# Designing an antibody Fv against tubulin-specific chaperone A

The target is tubulin-specific chaperone A from Percomorphaceae: MREAVHSGLCLSLPLTTIRLLPVVERRLAKEESTYKTEAKEQEEKIERMKAEAGDEYVIKKQMEVLQESKMMIHDSHRRLVTAHSALVQILETEEDLNESEEYKEAKNILDSLKSVM

The starting Fv, with VH and VL each numbered sequentially: VH: DVQLQESGPSLVKPSQTLSLTCSVTGDSILLGFWSWIRKFPGNRLEYMGYVLLTPVKDYNPSLKSRISITRDTSKNQYYLDLNSVTTEDTATYYCANYNLQYWGQGTLVTVSA VL: DIVLTQSPATLSVTPGNSVSLSCRASQSIIGFLHWYQQKSHESPRLLIKYASTLLSGIPSRFSGSGSGTDFTLSINSVETEDFGMYFCQQSFISLFTFGGGTKLEIK

Backbone model:
Amino acid sequence: MREAVHSGLCLSLPLTTIRLLPVVERRLAKEESTYKTEAKEQEEKIERMKAEAGDEYVIKKQMEVLQESKMMIHDSHRRLVTAHSALVQILETEEDLNESEEYKEAKNILDSLKSVM
Amino acid sequence: DVQLQESGPSLVKPSQTLSLTCSVTGDSILLGFWSWIRKFPGNRLEYMGYVLLTPVKDYNPSLKSRISITRDTSKNQYYLDLNSVTTEDTATYYCANYNLQYWGQGTLVTVSA
Amino acid sequence: DIVLTQSPATLSVTPGNSVSLSCRASQSIIGFLHWYQQKSHESPRLLIKYASTLLSGIPSRFSGSGSGTDFTLSINSVETEDFGMYFCQQSFISLFTFGGGTKLEIK
Repeated sequence: MREAVHSGLCLSLPLTTIRLLPVVERRLAKEESTYKTEAKEQEEKIERMKAEAGDEYVIKKQMEVLQESKMMIHDSHRRLVTAHSALVQILETEEDLNESEEYKEAKNILDSLKSVM
Repeated sequence: DVQLQESGPSLVKPSQTLSLTCSVTGDSILLGFWSWIRKFPGNRLEYMGYVLLTPVKDYNPSLKSRISITRDTSKNQYYLDLNSVTTEDTATYYCANYNLQYWGQGTLVTVSA
Repeated sequence: DIVLTQSPATLSVTPGNSVSLSCRASQSIIGFLHWYQQKSHESPRLLIKYASTLLSGIPSRFSGSGSGTDFTLSINSVETEDFGMYFCQQSFISLFTFGGGTKLEIK
């Protein structure tokens, strides 16, 4: 496995990964949440348009936007699960690093996102 | 604009390891998911797998015992290593981002004695 | 594995006419189907994501439809630059797979 050396501080590849995987996981969780909110707003908009007897073509186009948002939720979730699993695995493999601040912070982030999984 | 470019040998002998490099410009590979795909003679495309910060165990099952996809963030490059190649591994190899929107130009690798 | 079956294998068309290319999945992939064009000596180019969403910069003569197991790529008024290979690809499960391709050629 190739390693990176950082200016002024030499971090091992496991510590670098432990520091960065939570960032990836948080970005993916935010992305998924954004698409969920967007999909909910689009569903409400579509229901209002139907209740007001809106233009059928416009409603169809809005439903296509909703379907894309739902598929983006799925894709974001799959990537989130992958990043989550990678973080779990490295924390288990590198348990002797458990005193480092990177490890502690990563564990806290992992625990905070467990319920969303 | 994100650009990817494959590099490596065009000829590899059977039983050796095929090693390819993908160089990425216009974006950092640090936080992304990055893929390898190959196209066999006869136009069959095969997804090989991807890398995130750590080696991902979710490679194509047909390649799992032979494949490793790794990265070097300081060079903004990621790599394909395919062990124990045979003539059936002759293909054009592409690197791409995770959703396969951005592709390298491809590099033909021939496995021949 | 999810097998994608594209038909026809070869489609001959006179420029100006319209065509439809078929992709069928071995199980439902909902709408996680993407279409690519590949011309000789080029890399694949993503045309349509999620069955029907046209990527920016792709001509509006391209369109996609379908859900579940049956998907269609349509090209209205084929132009000479459209000839080449077309592939479908699924992203419903993490092992992405491709169809065998349809060659679009001049009649």

All structures here are computed, and each change in binding reflects how a structure prediction model rates a variant's interface, not a measurement.

## 1. VL Tyr50Ser

What does VL Tyr50Ser do? It underperforms the starting design badly in silico. Tyr50, in CDR-L2, lies against target Glu68, Met71, Met72 and Asp75 and hydrogen-bonds to Asp75. With serine, the complex cannot be modelled reliably. Serine keeps a hydroxyl but probably lacks the reach and surface of the ring.

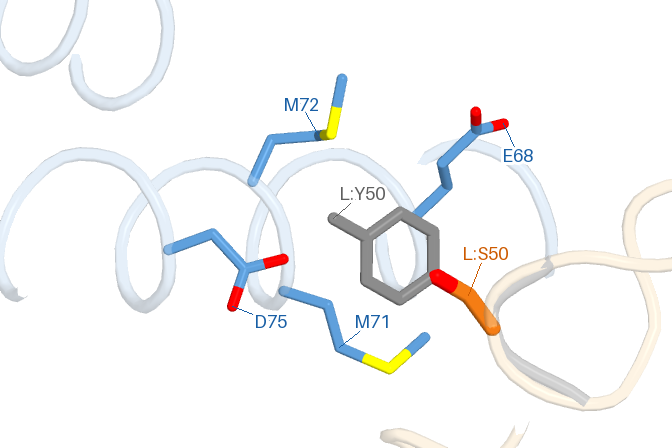
VL Tyr50Ser overlaid on the earlier pose by target Glu68, Met71, Met72 and Asp75, with the old side chain gray, the new one orange and target residues blue. Here and below, any dashes link polar atoms that lie close in one sampled model; the text goes by what most predictions agree on, which may be fewer bonds.

## 2. VH Tyr98Phe/VL Tyr50Ile

How does VH Tyr98Phe/VL Tyr50Ile fare? It also underperforms the start by a wide margin in silico, leaving the pose uncertain. VH Tyr98, in CDR-H3, rests on target Arg79. Both edits remove a hydroxyl, and isoleucine cannot supply the bond to target Asp75, but their effects cannot be separated.

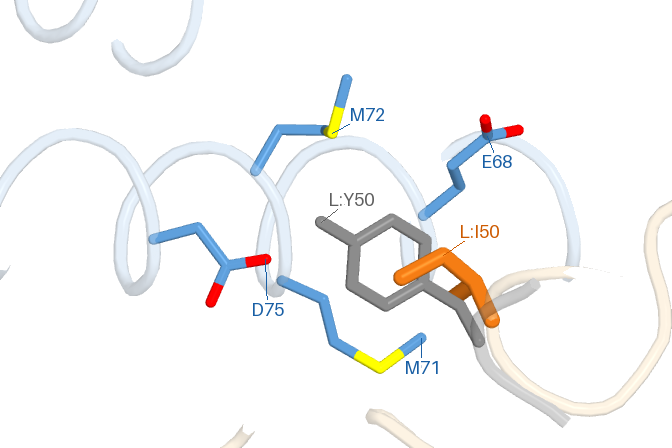
VL Tyr50Ile overlaid on the earlier pose by target Glu68, Met71, Met72 and Asp75.

## 3. VH Phe33Lys

What about VH Phe33Lys? This variant heavily underperforms in silico, so the start remains the current lead. Phe33, in CDR-H1, touches target Leu28, Arg79 and Thr82, whereas lysine yields no dependable pose. A positive charge plausibly suits neither the leucine nor the arginine.

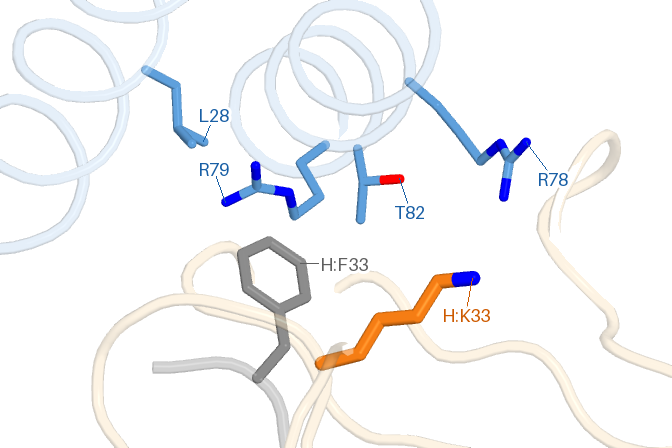
VH Phe33Lys overlaid on the earlier pose by target Leu28, Arg78, Arg79 and Thr82.

## 4. VL Ser94Asp

What follows from VL Ser94Asp? It strongly outperforms the start in silico and becomes the current lead. Ser94, in CDR-L3, only grazes target Arg78, while aspartate settles against it and forms a salt bridge. Charge pairing likely explains the gain, though VH Arg71 also acquires a salt bridge and a backbone hydrogen bond with target Glu3.

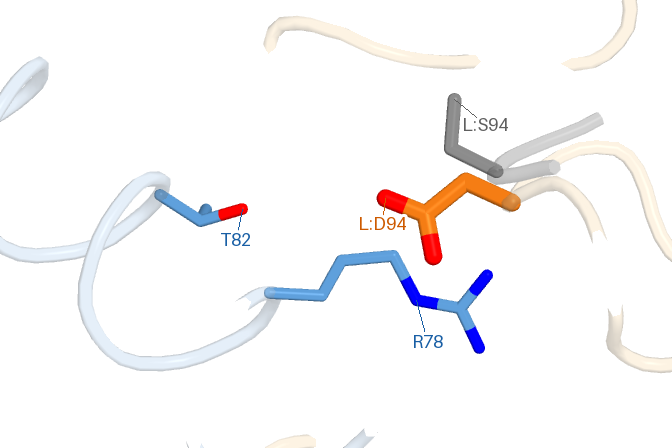
VL Ser94Asp with target Arg78 and Thr82.

## 5. VL Phe32Gly/Ile93Thr

How does VL Phe32Gly/Ile93Thr compare? In silico it severely underperforms the current lead. Phe32, in CDR-L1, covers target Met71, His74 and Asp75, and VL Ile93 brushes target Arg78. The variant has no trustworthy pose, and either edit, or both together, could be responsible.

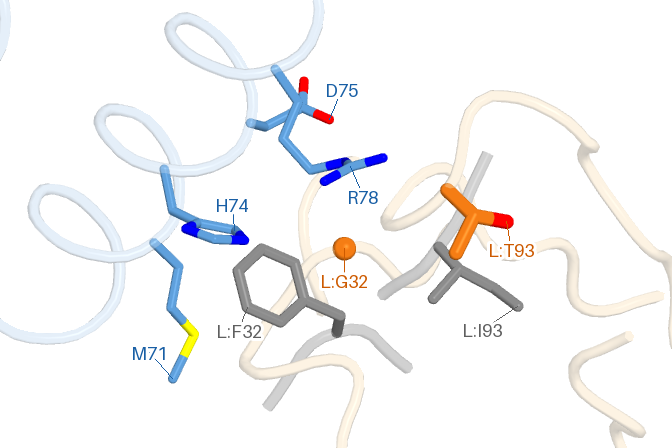
VL Phe32Gly/Ile93Thr with target Met71, His74, Asp75 and Arg78.

## 6. VH Leu30Glu/Lys57Pro

What happens with VH Leu30Glu/Lys57Pro? The pair underperforms in silico and is dropped. Glu30 touches target Leu20 as leucine did, and VH position 57 makes no lasting contact either way. VH Leu31 gains target Leu20, but VH Arg71 loses target Glu3. A charge beside a leucine, or a proline constraining CDR-H2, might be the cost.

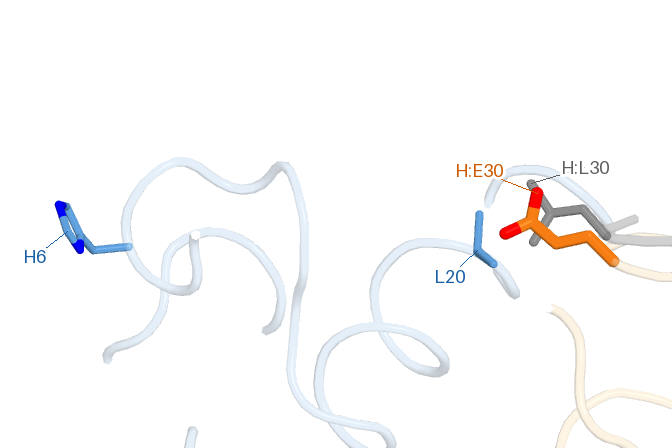
VH Leu30Glu with target His6 and Leu20.

## 7. VH Phe33Trp

Does VH Phe33Trp change anything? It roughly matches the current lead in silico and is not kept. In that lead Phe33 rests on target Arg79, and tryptophan adds Thr82. Elsewhere, VH Thr73 bonds to the backbone of target His6, while VH Arg71 loses its backbone bond to target Glu3. The larger ring seems to fit without clear benefit.

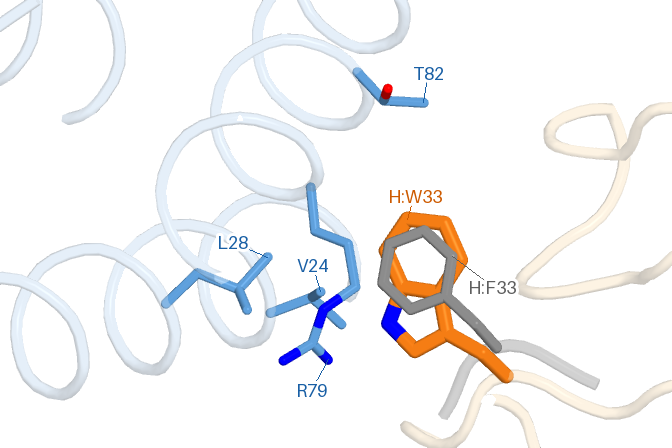
VH Phe33Trp with target Val24, Leu28, Arg79 and Thr82.

## 8. VL Phe32Gly

What does VL Phe32Gly do alone? It outperforms the current lead in silico and replaces it, retaining VL Asp94. Glycine gives up target His74 and Asp75 and only skims Met71. However, VH Tyr98 now hydrogen-bonds to target Arg78, VH Leu31 reaches target Leu20, and VL Ser52 meets target Glu64. Removing the ring may let neighbouring loops sit better. The loss in variant 5 therefore points to VL Ile93Thr, alone or in combination.

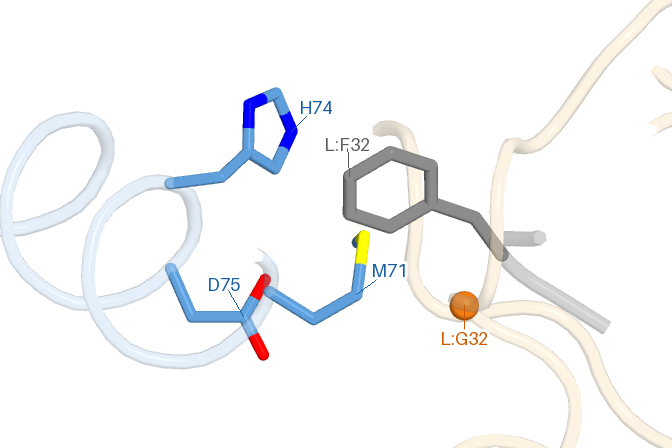
VL Phe32Gly with target Met71, His74 and Asp75.

## 9. VH Leu30Val

Does VH Leu30Val make a difference? In silico it is about level with the current lead, which stays. Valine contacts target Leu20 just as leucine does, suggesting that a smaller hydrophobic side chain suffices at this CDR-H1 position.

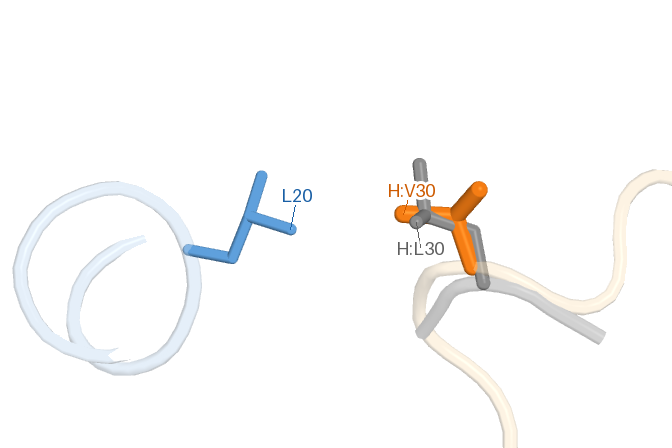
VH Leu30Val with target Leu20.

## 10. VL Tyr50Lys/Ser52Ala

Where does VL Tyr50Lys/Ser52Ala land? It greatly underperforms in silico, with no reliable pose. The edits replace the tyrosine spanning target Glu68, Met71, Met72 and Asp75, and the serine touching target Glu64. Lysine could in principle pair with those acids, but probably cannot stand in for a ring against the methionines. That fits variant 1, though the alanine may contribute.

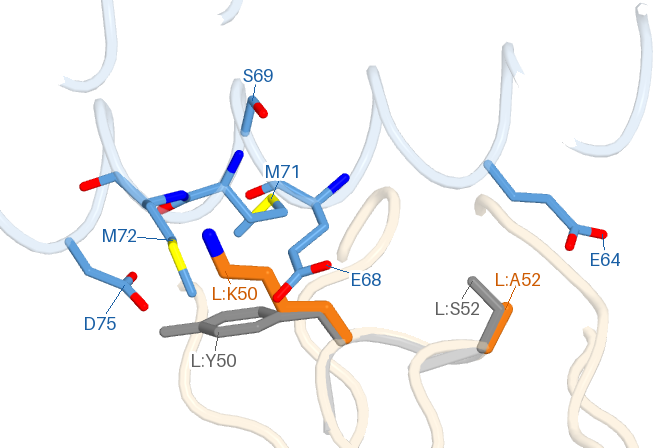
VL Tyr50Lys/Ser52Ala overlaid on the earlier pose by target Glu64, Glu68, Met71, Met72 and Asp75.

## 11. VH Phe33Trp/Asp58Tyr

What comes of VH Phe33Trp/Asp58Tyr? It outperforms the current lead in silico, and both edits are carried forward. Trp33 keeps target Arg79 and adds Val24, while VH position 58 has no stable contact before or after. VH Leu31 leaves target Val23, and VL Asp94 keeps its salt bridge to target Arg78 but loses close packing. Tryptophan was neutral in an earlier lead, so neither edit can take sole credit.

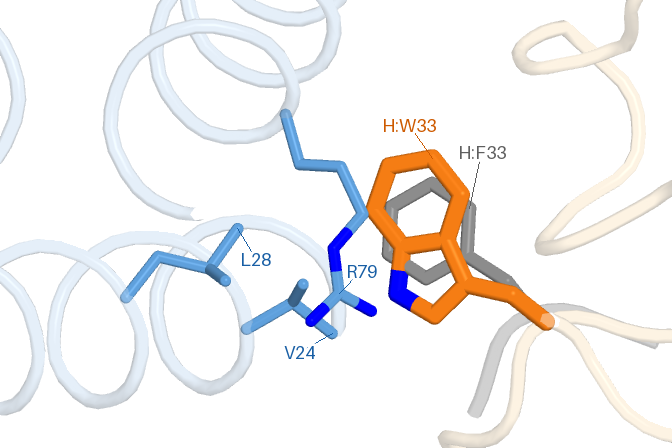
VH Phe33Trp with target Val24, Leu28 and Arg79.

## 12. VL Ser91Asp

How does VL Ser91Asp turn out? It underperforms sharply in silico and is discarded. Ser91, in CDR-L3, makes a backbone hydrogen bond to target Arg78, and with aspartate no convincing pose emerges. The added charge may be repelled by nearby target Asp75 or may distort the loop.

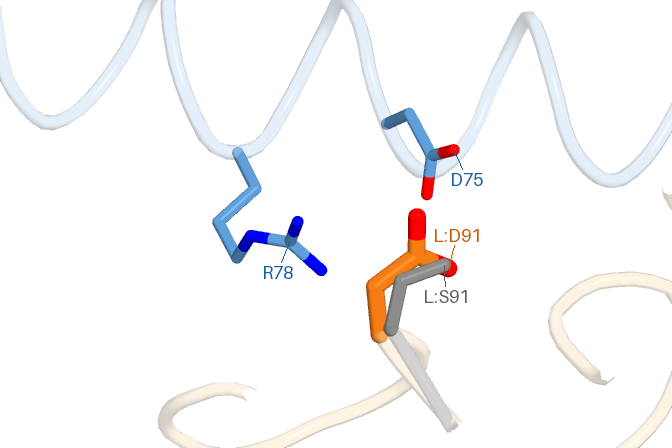
VL Ser91Asp overlaid on the earlier pose by target Asp75 and Arg78.

## 13. VL Phe92Tyr

What is the effect of VL Phe92Tyr? It performs much like the current lead in silico and is not adopted. Either ring lies on target Met71 and His74. The backbone bond to target Arg78 survives and that to His74 goes, while VH gains contacts with target Arg2 and Glu3. The extra hydroxyl appears merely tolerated.

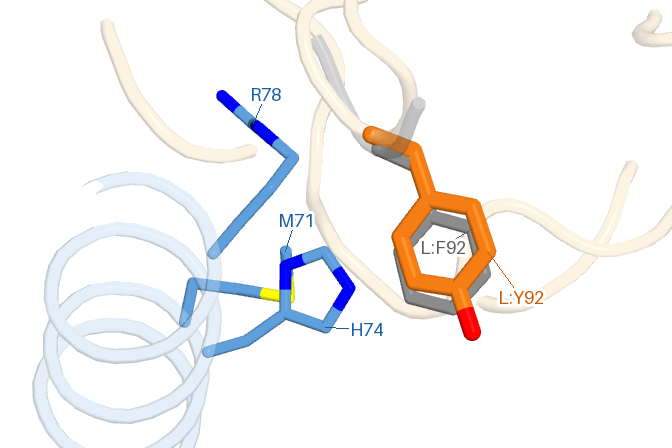
VL Phe92Tyr with target Met71, His74 and Arg78.

## 14. VH Trp33Asn/Tyr98Trp

How does VH Trp33Asn/Tyr98Trp do? The variant underperforms the current lead in silico. Asn33 loses target Val24 and hardly reaches Arg79. Trp98 stays on target Arg79 but lacks tyrosine's hydrogen bond to Arg78. Either loss could account for the decline.

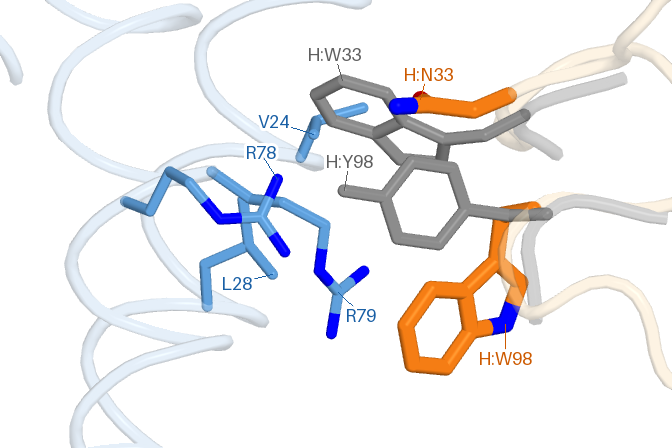
VH Trp33Asn/Tyr98Trp with target Val24, Leu28, Arg78 and Arg79.

## 15. VL Ile29Lys

What does VL Ile29Lys bring? It underperforms by a large margin in silico. Ile29 has only marginal contact with target Met71, and lysine has no steady partner. Yet VL Ile30, Ser52 and Gly66 lose target Met71, Glu64 and Gln67, respectively, even as VH Leu31 gains target Arg27. The isoleucine probably supports CDR-L1 and so positions its neighbours.

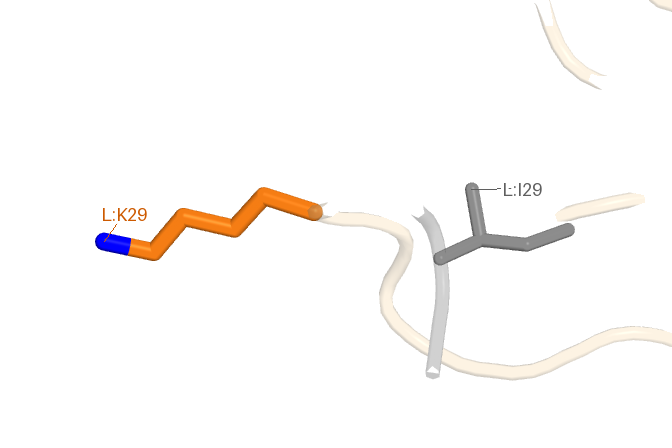
VL Ile29Lys, with no target residue close enough to draw.

## 16. VH Tyr50Asn

And VH Tyr50Asn? It comes out about even in silico, leaving the current lead unchanged. This CDR-H2 tyrosine scarcely touches target Thr82, and asparagine makes no persistent contact. VH Trp33 picks up target Leu28 and VH Tyr79 meets target Arg2. The tyrosine ring seems dispensable here.

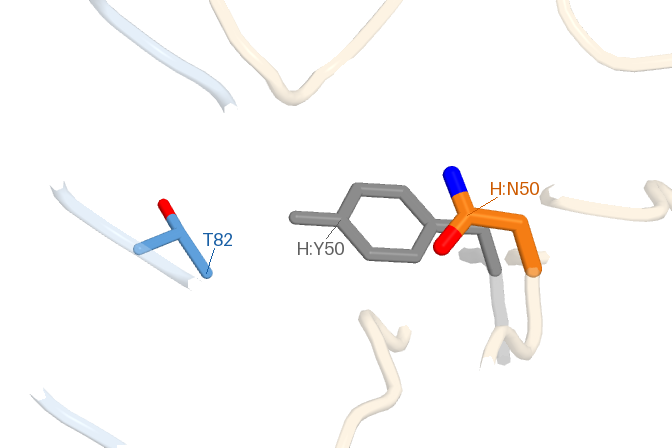
VH Tyr50Asn with target Thr82.

## What this target wants from a binder

Variant 11 is the best design, carrying VH Phe33Trp/Asp58Tyr and VL Phe32Gly/Ser94Asp. It far outperforms the start in silico and has a confidently predicted interface.

Its sequence is: VH: DVQLQESGPSLVKPSQTLSLTCSVTGDSILLGWWSWIRKFPGNRLEYMGYVLLTPVKYYNPSLKSRISITRDTSKNQYYLDLNSVTTEDTATYYCANYNLQYWGQGTLVTVSA VL: DIVLTQSPATLSVTPGNSVSLSCRASQSIIGGLHWYQQKSHESPRLLIKYASTLLSGIPSRFSGSGSGTDFTLSINSVETEDFGMYFCQQSFIDLFTFGGGTKLEIK

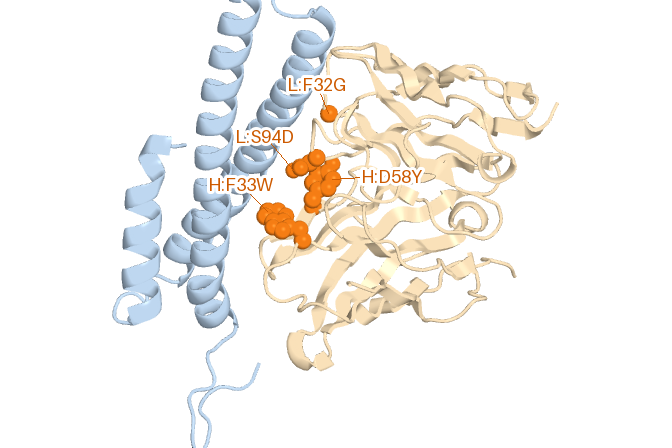
The final complex, with the target pale blue, the binder pale orange and side chains that differ from the start as orange spheres.

The predictions favor tyrosine at VL 50, covering target Glu68, Met71 and Met72 and bonding to Asp75. Around target Arg78, they favor a salt bridge from VL Asp94, backbone bonds from VL Ser91 and Phe92, and a hydrogen bond from VH Tyr98. Either phenylalanine or tyrosine works at VL 92, while glycine is preferred to phenylalanine at VL 32.

VH 33 favors an aromatic ring against target Arg79. Hydrophobic side chains at VH 30, 31, 52, 53 and 56 cover the helical patch of target Leu20, Leu21 and Val24, with valine as acceptable as leucine at VH 30.

The predictions argue against replacing VL Tyr50, placing lysine at VH 33 or VL 29, putting aspartate at VL 91, or combining VL Thr93 with Gly32. Even residues with little target contact, such as VL Ile29, may be needed to hold the contacting loops in shape.